# Side-chain swaps in a nanobody against a helix-turn-helix protein

The target is a helix-turn-helix protein from Alphaproteobacteria, or possibly one domain of it.

Target sequence: MNPGQPENPPLLTVEQIRMAKAALGWSNPTLAEKTGLHRNTLNRAENGEAKRSTLELLRRVFEEAGIEFIPENGGGAGIRFRNRADGTRDEH

Starting nanobody, numbered sequentially along the chain: EVKLVESGGGLVQPGGSLRLSCAASGGLFRIFDYGWYRQTPGKQRDLVADISFSGGTNYGDSVKGRFTISRDNTKNTVYLQMNSLKPEDTAVYYCARLVRINNRLAAIRVLYWGQGTQVTVSS

In silico complex, binder last:
């Protein structure tokens, strides 16, 4: 009896969503305006109840904003900015 | 991958006008902020104007009232209309995709630069 096997690792964890929002300083109203998603959909995503299509869109939006999502690989899953800001320096 | 290609630069007399265009490809356009920067030899790139995804604009003091930034989300293009040009406006102009982080003392990160287009204002 083969239990249902997850198809793939989750596209984003709840923690990665929260980390990306904090790194960019994007509120849920801003994210709703950018994505066209309803606030309830964003709330469900932050509670681990997102549809796969929602996670695909959020991942694309965050990656296009310069976020790199780091899978577990010797350490816990996380994020970083993909590129250094040009015209600014990582200050102090 | 995102590419930004500027066009519309050239030689113009003082008092003249130019319109710069920045065509963006390879990514989502509508949801990001964009800006125009300019650089003269030996100096850093200075902000000329920026425009948010919601349409809000911001201008450097030396160009306010003479330059207008705009965007067309259906053509994935950002424009800079430059009127009343002065010799001091001579520079290489760069289009940039931006993100604004930490609005309290906001930092702008440039995500991508265009290749630049030369504007020369001379008699």

All structures and binding effects described here are computed predictions, and none has been measured in an experiment.

## 1. N102D

The first swap turns Asn102, a residue in the nanobody's CDR3 that only grazes target Leu24, into negatively charged aspartate. The predicted binding call for N102D is no change. Asp102 brushes target Leu24 and Gly25, apparently without finding a partner for its carboxylate. The starting nanobody remains the best design so far.

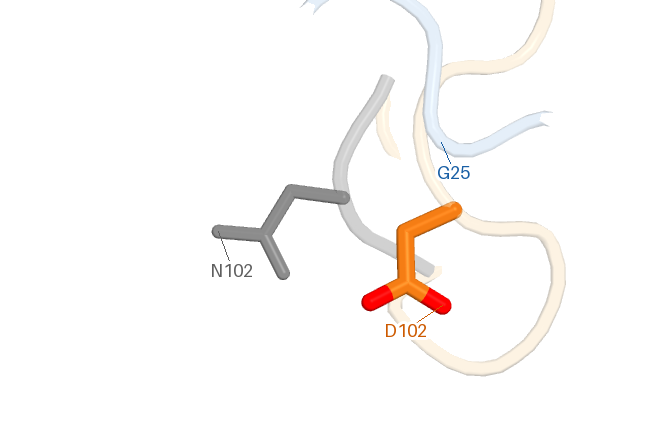
N102D near target Gly25, with the old side chain in gray, the new one in orange and the target in blue. Dashes in these pictures mark polar contacts in a single prediction; the text counts only contacts that most of the models share.

## 2. I31E

Ile31 in CDR1 rests against target Lys34 and Val61, and its backbone hydrogen-bonds to that lysine. With glutamate in its place, the computed binding verdict is strongly unfavorable, and the swap is dropped. The mutant cannot be placed reliably on the target, so its contacts are unknown. A plausible cause is the cost of pressing a charge against valine and the hydrocarbon stem of lysine.

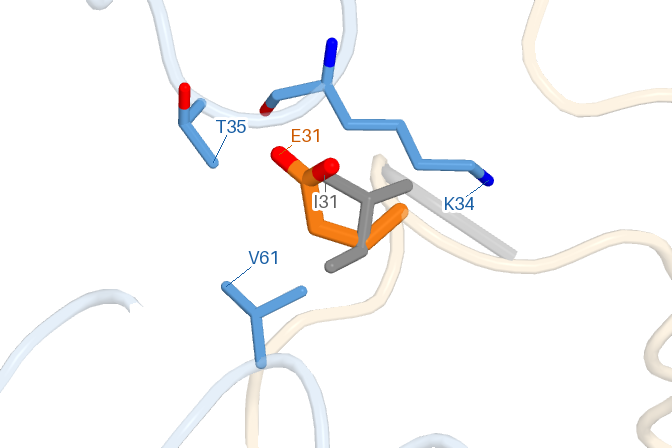
I31E laid onto the earlier design's pose, with target Lys34, Thr35 and Val61.

## 3. R109F

Arg109 in CDR3 lies against target Phe81 and Ala85, and this mutant gives it an aromatic ring instead. In terms of predicted binding, R109F is neither a gain nor a loss, and it is not kept. Phe109 makes no lasting contact with the target, which suggests that the arginine's packing contributes little in this design.

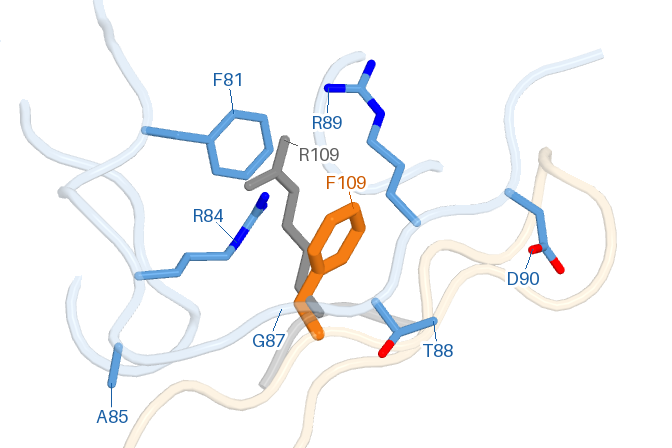
R109F with target Phe81, Arg84, Ala85 and nearby residues.

## 4. G27N

Gly27 in CDR1, which just reaches target Glu64, becomes asparagine. The swap is expected to make no real difference to complex formation, so glycine stays. Asn27 hydrogen-bonds to target Glu64 through its backbone, but a bond at the edge of an interface may do little more than replace one to water.

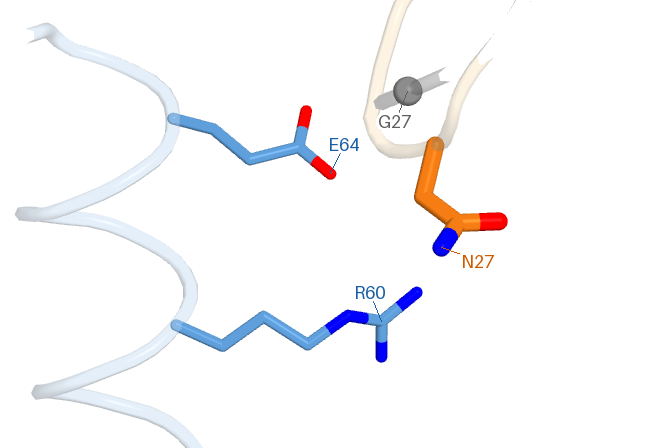
G27N with target Arg60 and Glu64.

## 5. I108G

This swap removes the side chain of CDR3 Ile108, which has no persistent partner on the target. For the I108G mutant, the modeled affinity holds steady. Gly108 is equally uninvolved, so the side chain seems dispensable for recognition. The starting sequence is still the best design so far.

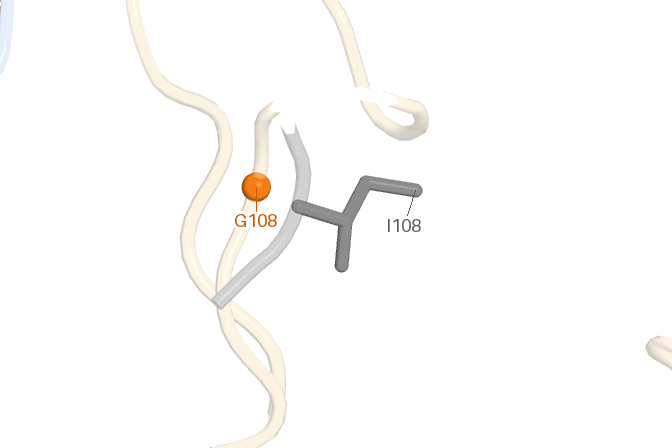
I108G, with no target residue close enough to draw.

## 6. I101P

Ile101 in CDR3, which leans on target Phe81, is exchanged for proline. The predicted binding call for I101P is a large gain, and this mutant becomes the best design so far.

Pro101 sits against target Gly25 instead, and its neighbors acquire contacts too. Nanobody Val99 meets target Ala65, and nanobody Asn102 hydrogen-bonds to the backbone of target Ser27. Because proline's ring restricts backbone rotation, it probably holds CDR3 in a shape that fits the target loop from Gly25 to Ser27.

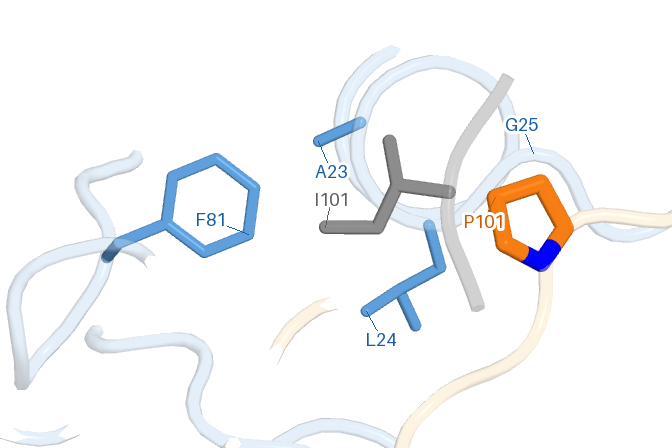
I101P with target Ala23, Leu24, Gly25 and Phe81.

## 7. L98R

With Pro101 in place, arginine replaces CDR3 Leu98, which makes no sustained contact with the target. The computed verdict on binding is unfavorable, and leucine is retained. Arg98 does not engage the target either. Nanobody Leu28 gains contact with target Val61, while nanobody Val99 loses target Ala65. The effect therefore looks indirect, perhaps because a long, charged side chain disturbs the base of CDR3.

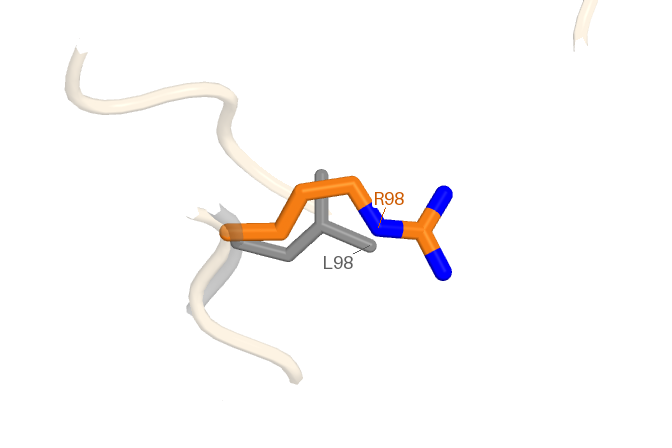
L98R, with no target residue within drawing range.

## 8. P101H

Nanobody Pro101, seated against target Gly25, becomes histidine. In terms of predicted binding, P101H is a large step backward from the best design so far.

His101 touches both Leu24 and Gly25 of the target, and nanobody Arg97 gains a hydrogen bond to the backbone of target Glu64. However, nanobody Arg100, Asn102 and Val110 lose hydrogen bonds to target Trp26, Ser27 and Gly87, respectively. Extra local packing seems a poor substitute for the loop shape favored by proline, which stays.

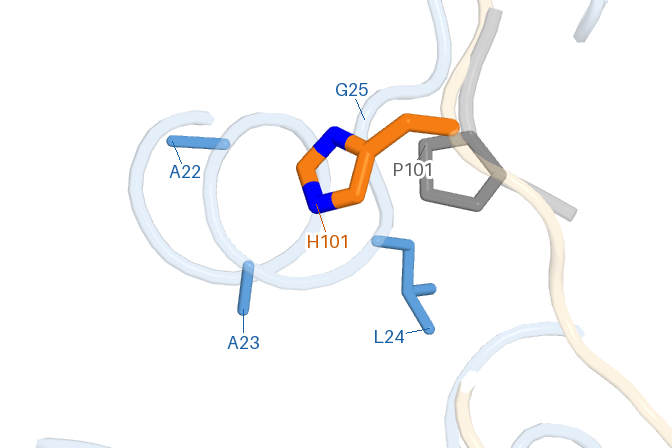
P101H with target Ala22, Ala23, Leu24 and Gly25.

## 9. R30W

Arg30 in CDR1 hydrogen-bonds to the backbone of target Lys34 and is swapped here for tryptophan. The modeled consequence for complex formation is negligible, and arginine is kept. Trp30 lies against the same lysine, so the new packing may roughly repay the lost hydrogen bond.

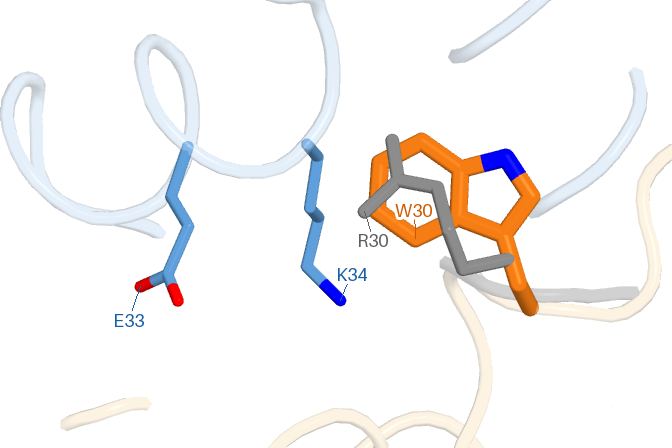
R30W with target Glu33 and Lys34.

## 10. N102D

The aspartate swap returns, this time beside Pro101. Nanobody Asn102 now shares a backbone-to-backbone hydrogen bond with target Gly25, and also bonds to target Thr30 and the backbone of target Ser27. For this N102D mutant, the predicted affinity improves, and the best design so far now carries both I101P and N102D.

Asp102 keeps those bonds, adds another to target Ser27, and nestles against target Trp26 and Thr30. A carboxylate is a good acceptor for hydroxyl and backbone NH groups. The same swap is neutral in the starting nanobody, so it likely depends on proline to bring it within reach of these donors.

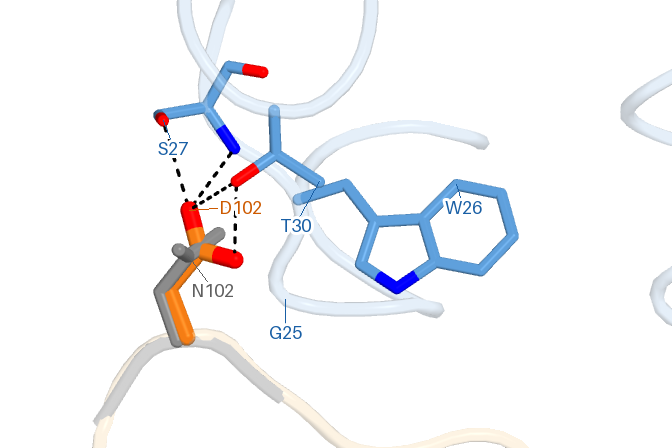
N102D with target Gly25, Trp26, Ser27 and Thr30.

## 11. R104P

Proline replaces Arg104, a CDR3 residue with no regular contact on the target. The computed binding verdict for R104P is neutral, and the swap is set aside. Pro104 also stays out of the interface. Restricting the backbone apparently offers little at this point in the loop.

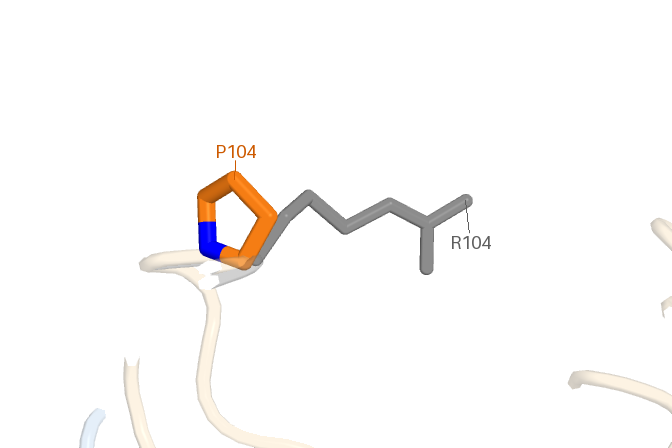
R104P, with no target residue near enough to show.

## 12. F53V

Phe53 in CDR2, which covers Glu33 and Lys34 on a target helix, is cut down to valine. In terms of modeled binding, F53V falls far behind the best design so far and is discarded. Val53 only skims target Lys34, and nanobody Arg30 loses its hydrogen bond to that residue's backbone. Valine is probably too short to span the hydrocarbon stems of these charged side chains.

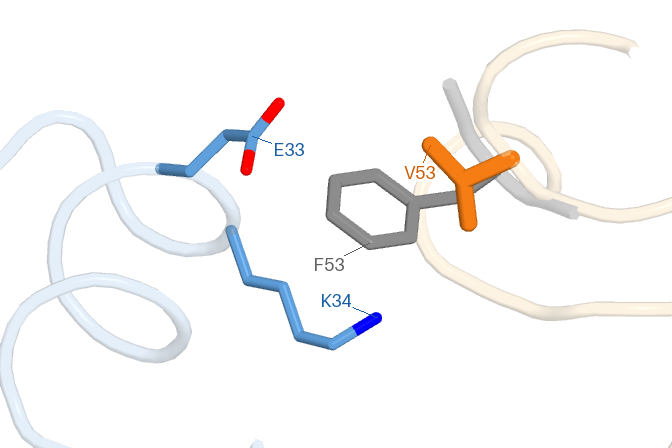
F53V with target Glu33 and Lys34.

## 13. I108P

Nanobody Ile108, now in glancing contact with target Ala85, becomes proline. No appreciable difference in complex formation is predicted, and isoleucine stays. Pro108 touches target Ala85 just as lightly, while nanobody Val99 loses contact with target Leu24 at no evident cost. Like the earlier glycine swap, this points to a tolerant position.

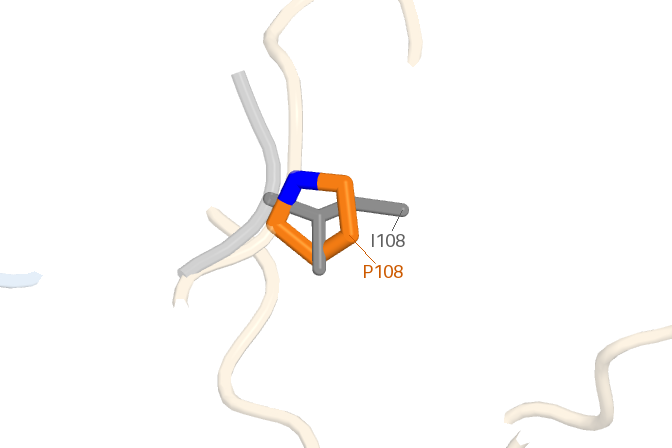
I108P, with no target residue close enough to appear.

## 14. P101E

Glutamate takes the place of nanobody Pro101 against target Gly25. For the P101E mutant, the expected affinity declines sharply, so proline is retained. Glu101 still meets that glycine, but nanobody Val110 loses its backbone bond to target Ala85 and its packing against target Gly87. Isoleucine, histidine and glutamate all fare much worse than proline despite their different chemistry, which argues that backbone shape matters most here.

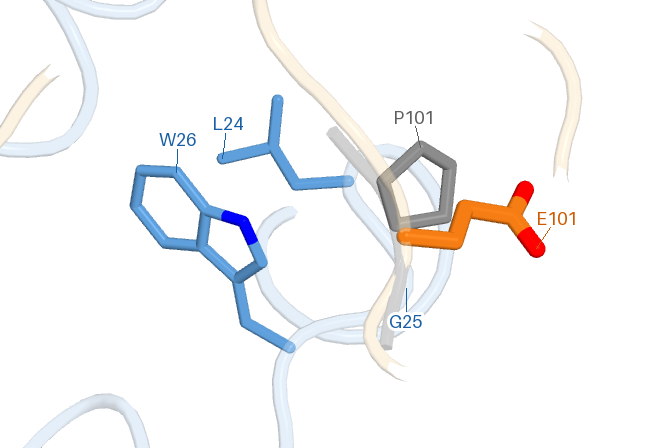
P101E with target Leu24, Gly25 and Trp26.

## 15. R109V

Valine replaces nanobody Arg109, which lies along target Phe81 and Ala85 and by now also hydrogen-bonds to the backbone of target Asn83. The predicted binding call for R109V is a loss, and arginine stays.

Val109 contacts target Arg84 instead, and nanobody Val110, Leu111 and Trp113 lose hydrogen bonds to target Gly87, Asn83 and Asp86, respectively. The arginine may help keep these segments aligned. The neutral R109F result comes from the starting design, so either the setting or phenylalanine's greater size could explain the contrast.

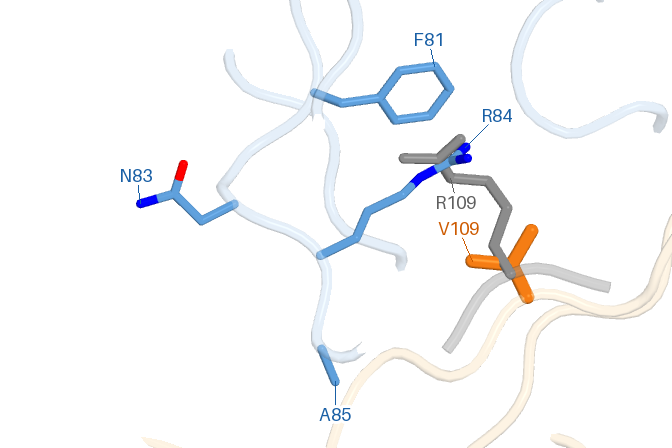
R109V with target Phe81, Asn83, Arg84 and Ala85.

## 16. V110I

Nanobody Val110 pairs its backbone with those of target Ala85 and Gly87, and presses against target Asp86 and Gly87. For the slightly larger isoleucine, the modeled binding verdict is neutral, and valine is kept. Ile110 preserves all these contacts. Recognition here seems to run mainly through the backbone, leaving little for an extra carbon to add.

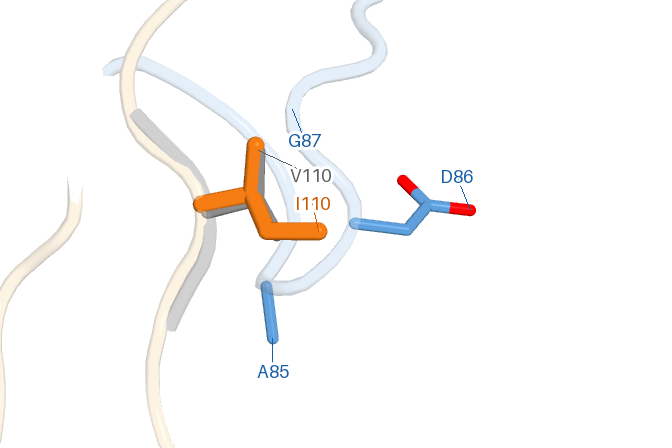
V110I with target Ala85, Asp86 and Gly87.

## 17. F53D

This swap trades the ring of nanobody Phe53, lying over target Glu33 and Lys34, for a short acidic side chain. In terms of computed binding, F53D is a step backward and is not adopted.

Asp53 forms a salt bridge with target Lys34. Elsewhere, nanobody Arg97 gains a hydrogen bond to the backbone of target Glu64, and nanobody Val110 loses its bond to target Ala85. The ion pair probably makes up for only part of the lost aromatic packing.

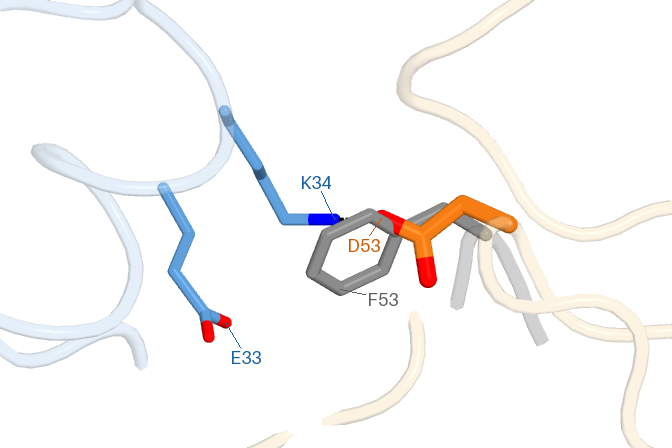
F53D with target Glu33 and Lys34.

## 18. F53H

Histidine puts a smaller, more polar ring where nanobody Phe53 meets target Glu33 and Lys34. The predicted consequence for complex formation is a loss, so phenylalanine remains. His53 hydrogen-bonds to target Glu33 but does not reproduce the packing. Together with valine and aspartate, it suggests that broad nonpolar coverage suits this patch better than a polar bond does.

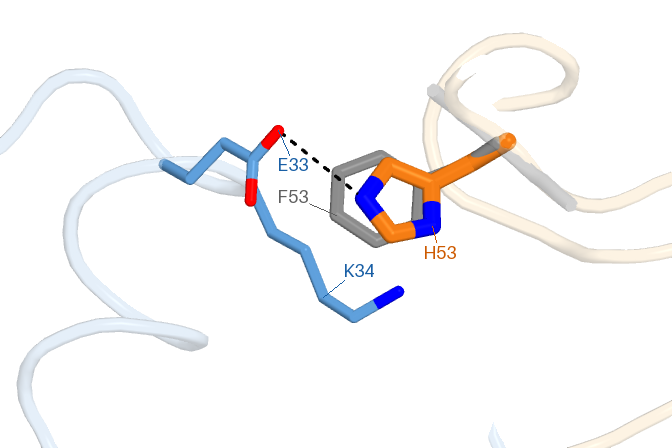
F53H with target Glu33 and Lys34.

## What the target wants from a binder

The best design overall carries I101P and N102D and is predicted to bind far better than the starting nanobody, with a confidently modeled interface.

Final sequence: EVKLVESGGGLVQPGGSLRLSCAASGGLFRIFDYGWYRQTPGKQRDLVADISFSGGTNYGDSVKGRFTISRDNTKNTVYLQMNSLKPEDTAVYYCARLVRPDNRLAAIRVLYWGQGTQVTVSS

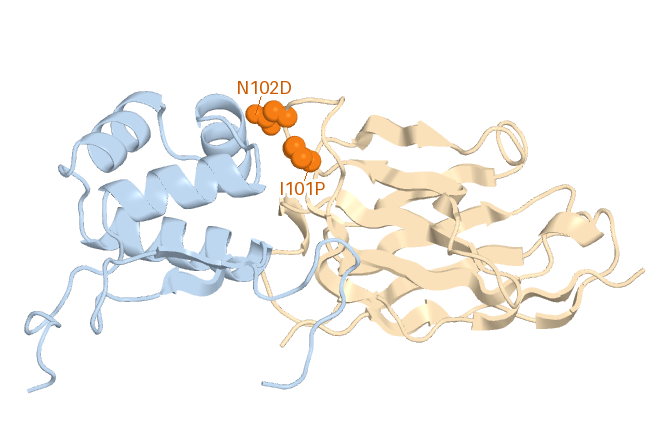
The final complex, with the target in pale blue, the nanobody in pale orange and the I101P and N102D side chains as orange spheres.

The predictions favor a CDR3 shaped to meet the target loop from Gly25 to Ser27. Proline at nanobody position 101 appears to set that shape, and aspartate at 102 can then accept hydrogen bonds from target Ser27 and Thr30. Further along, nanobody residues 109 to 113 follow the target from Phe81 to Gly87, largely through hydrogen bonds involving backbone atoms. Arginine is preferred to valine at 109, while either valine or isoleucine serves at 110.

Against the target's helices, the models favor nonpolar side chains on the nanobody, with Ile31 against target Lys34 and Val61 and Phe53 across target Glu33 and Lys34. Nanobody Leu28, Phe32 and Arg97 surround target Glu64, though no swap tests their importance.

The swaps to avoid, by these predictions, are glutamate at nanobody position 31, arginine at 98, replacements for Pro101, and small or polar residues at 53. Nanobody positions 27, 30, 104 and 108 accept the swaps tried without a clear benefit.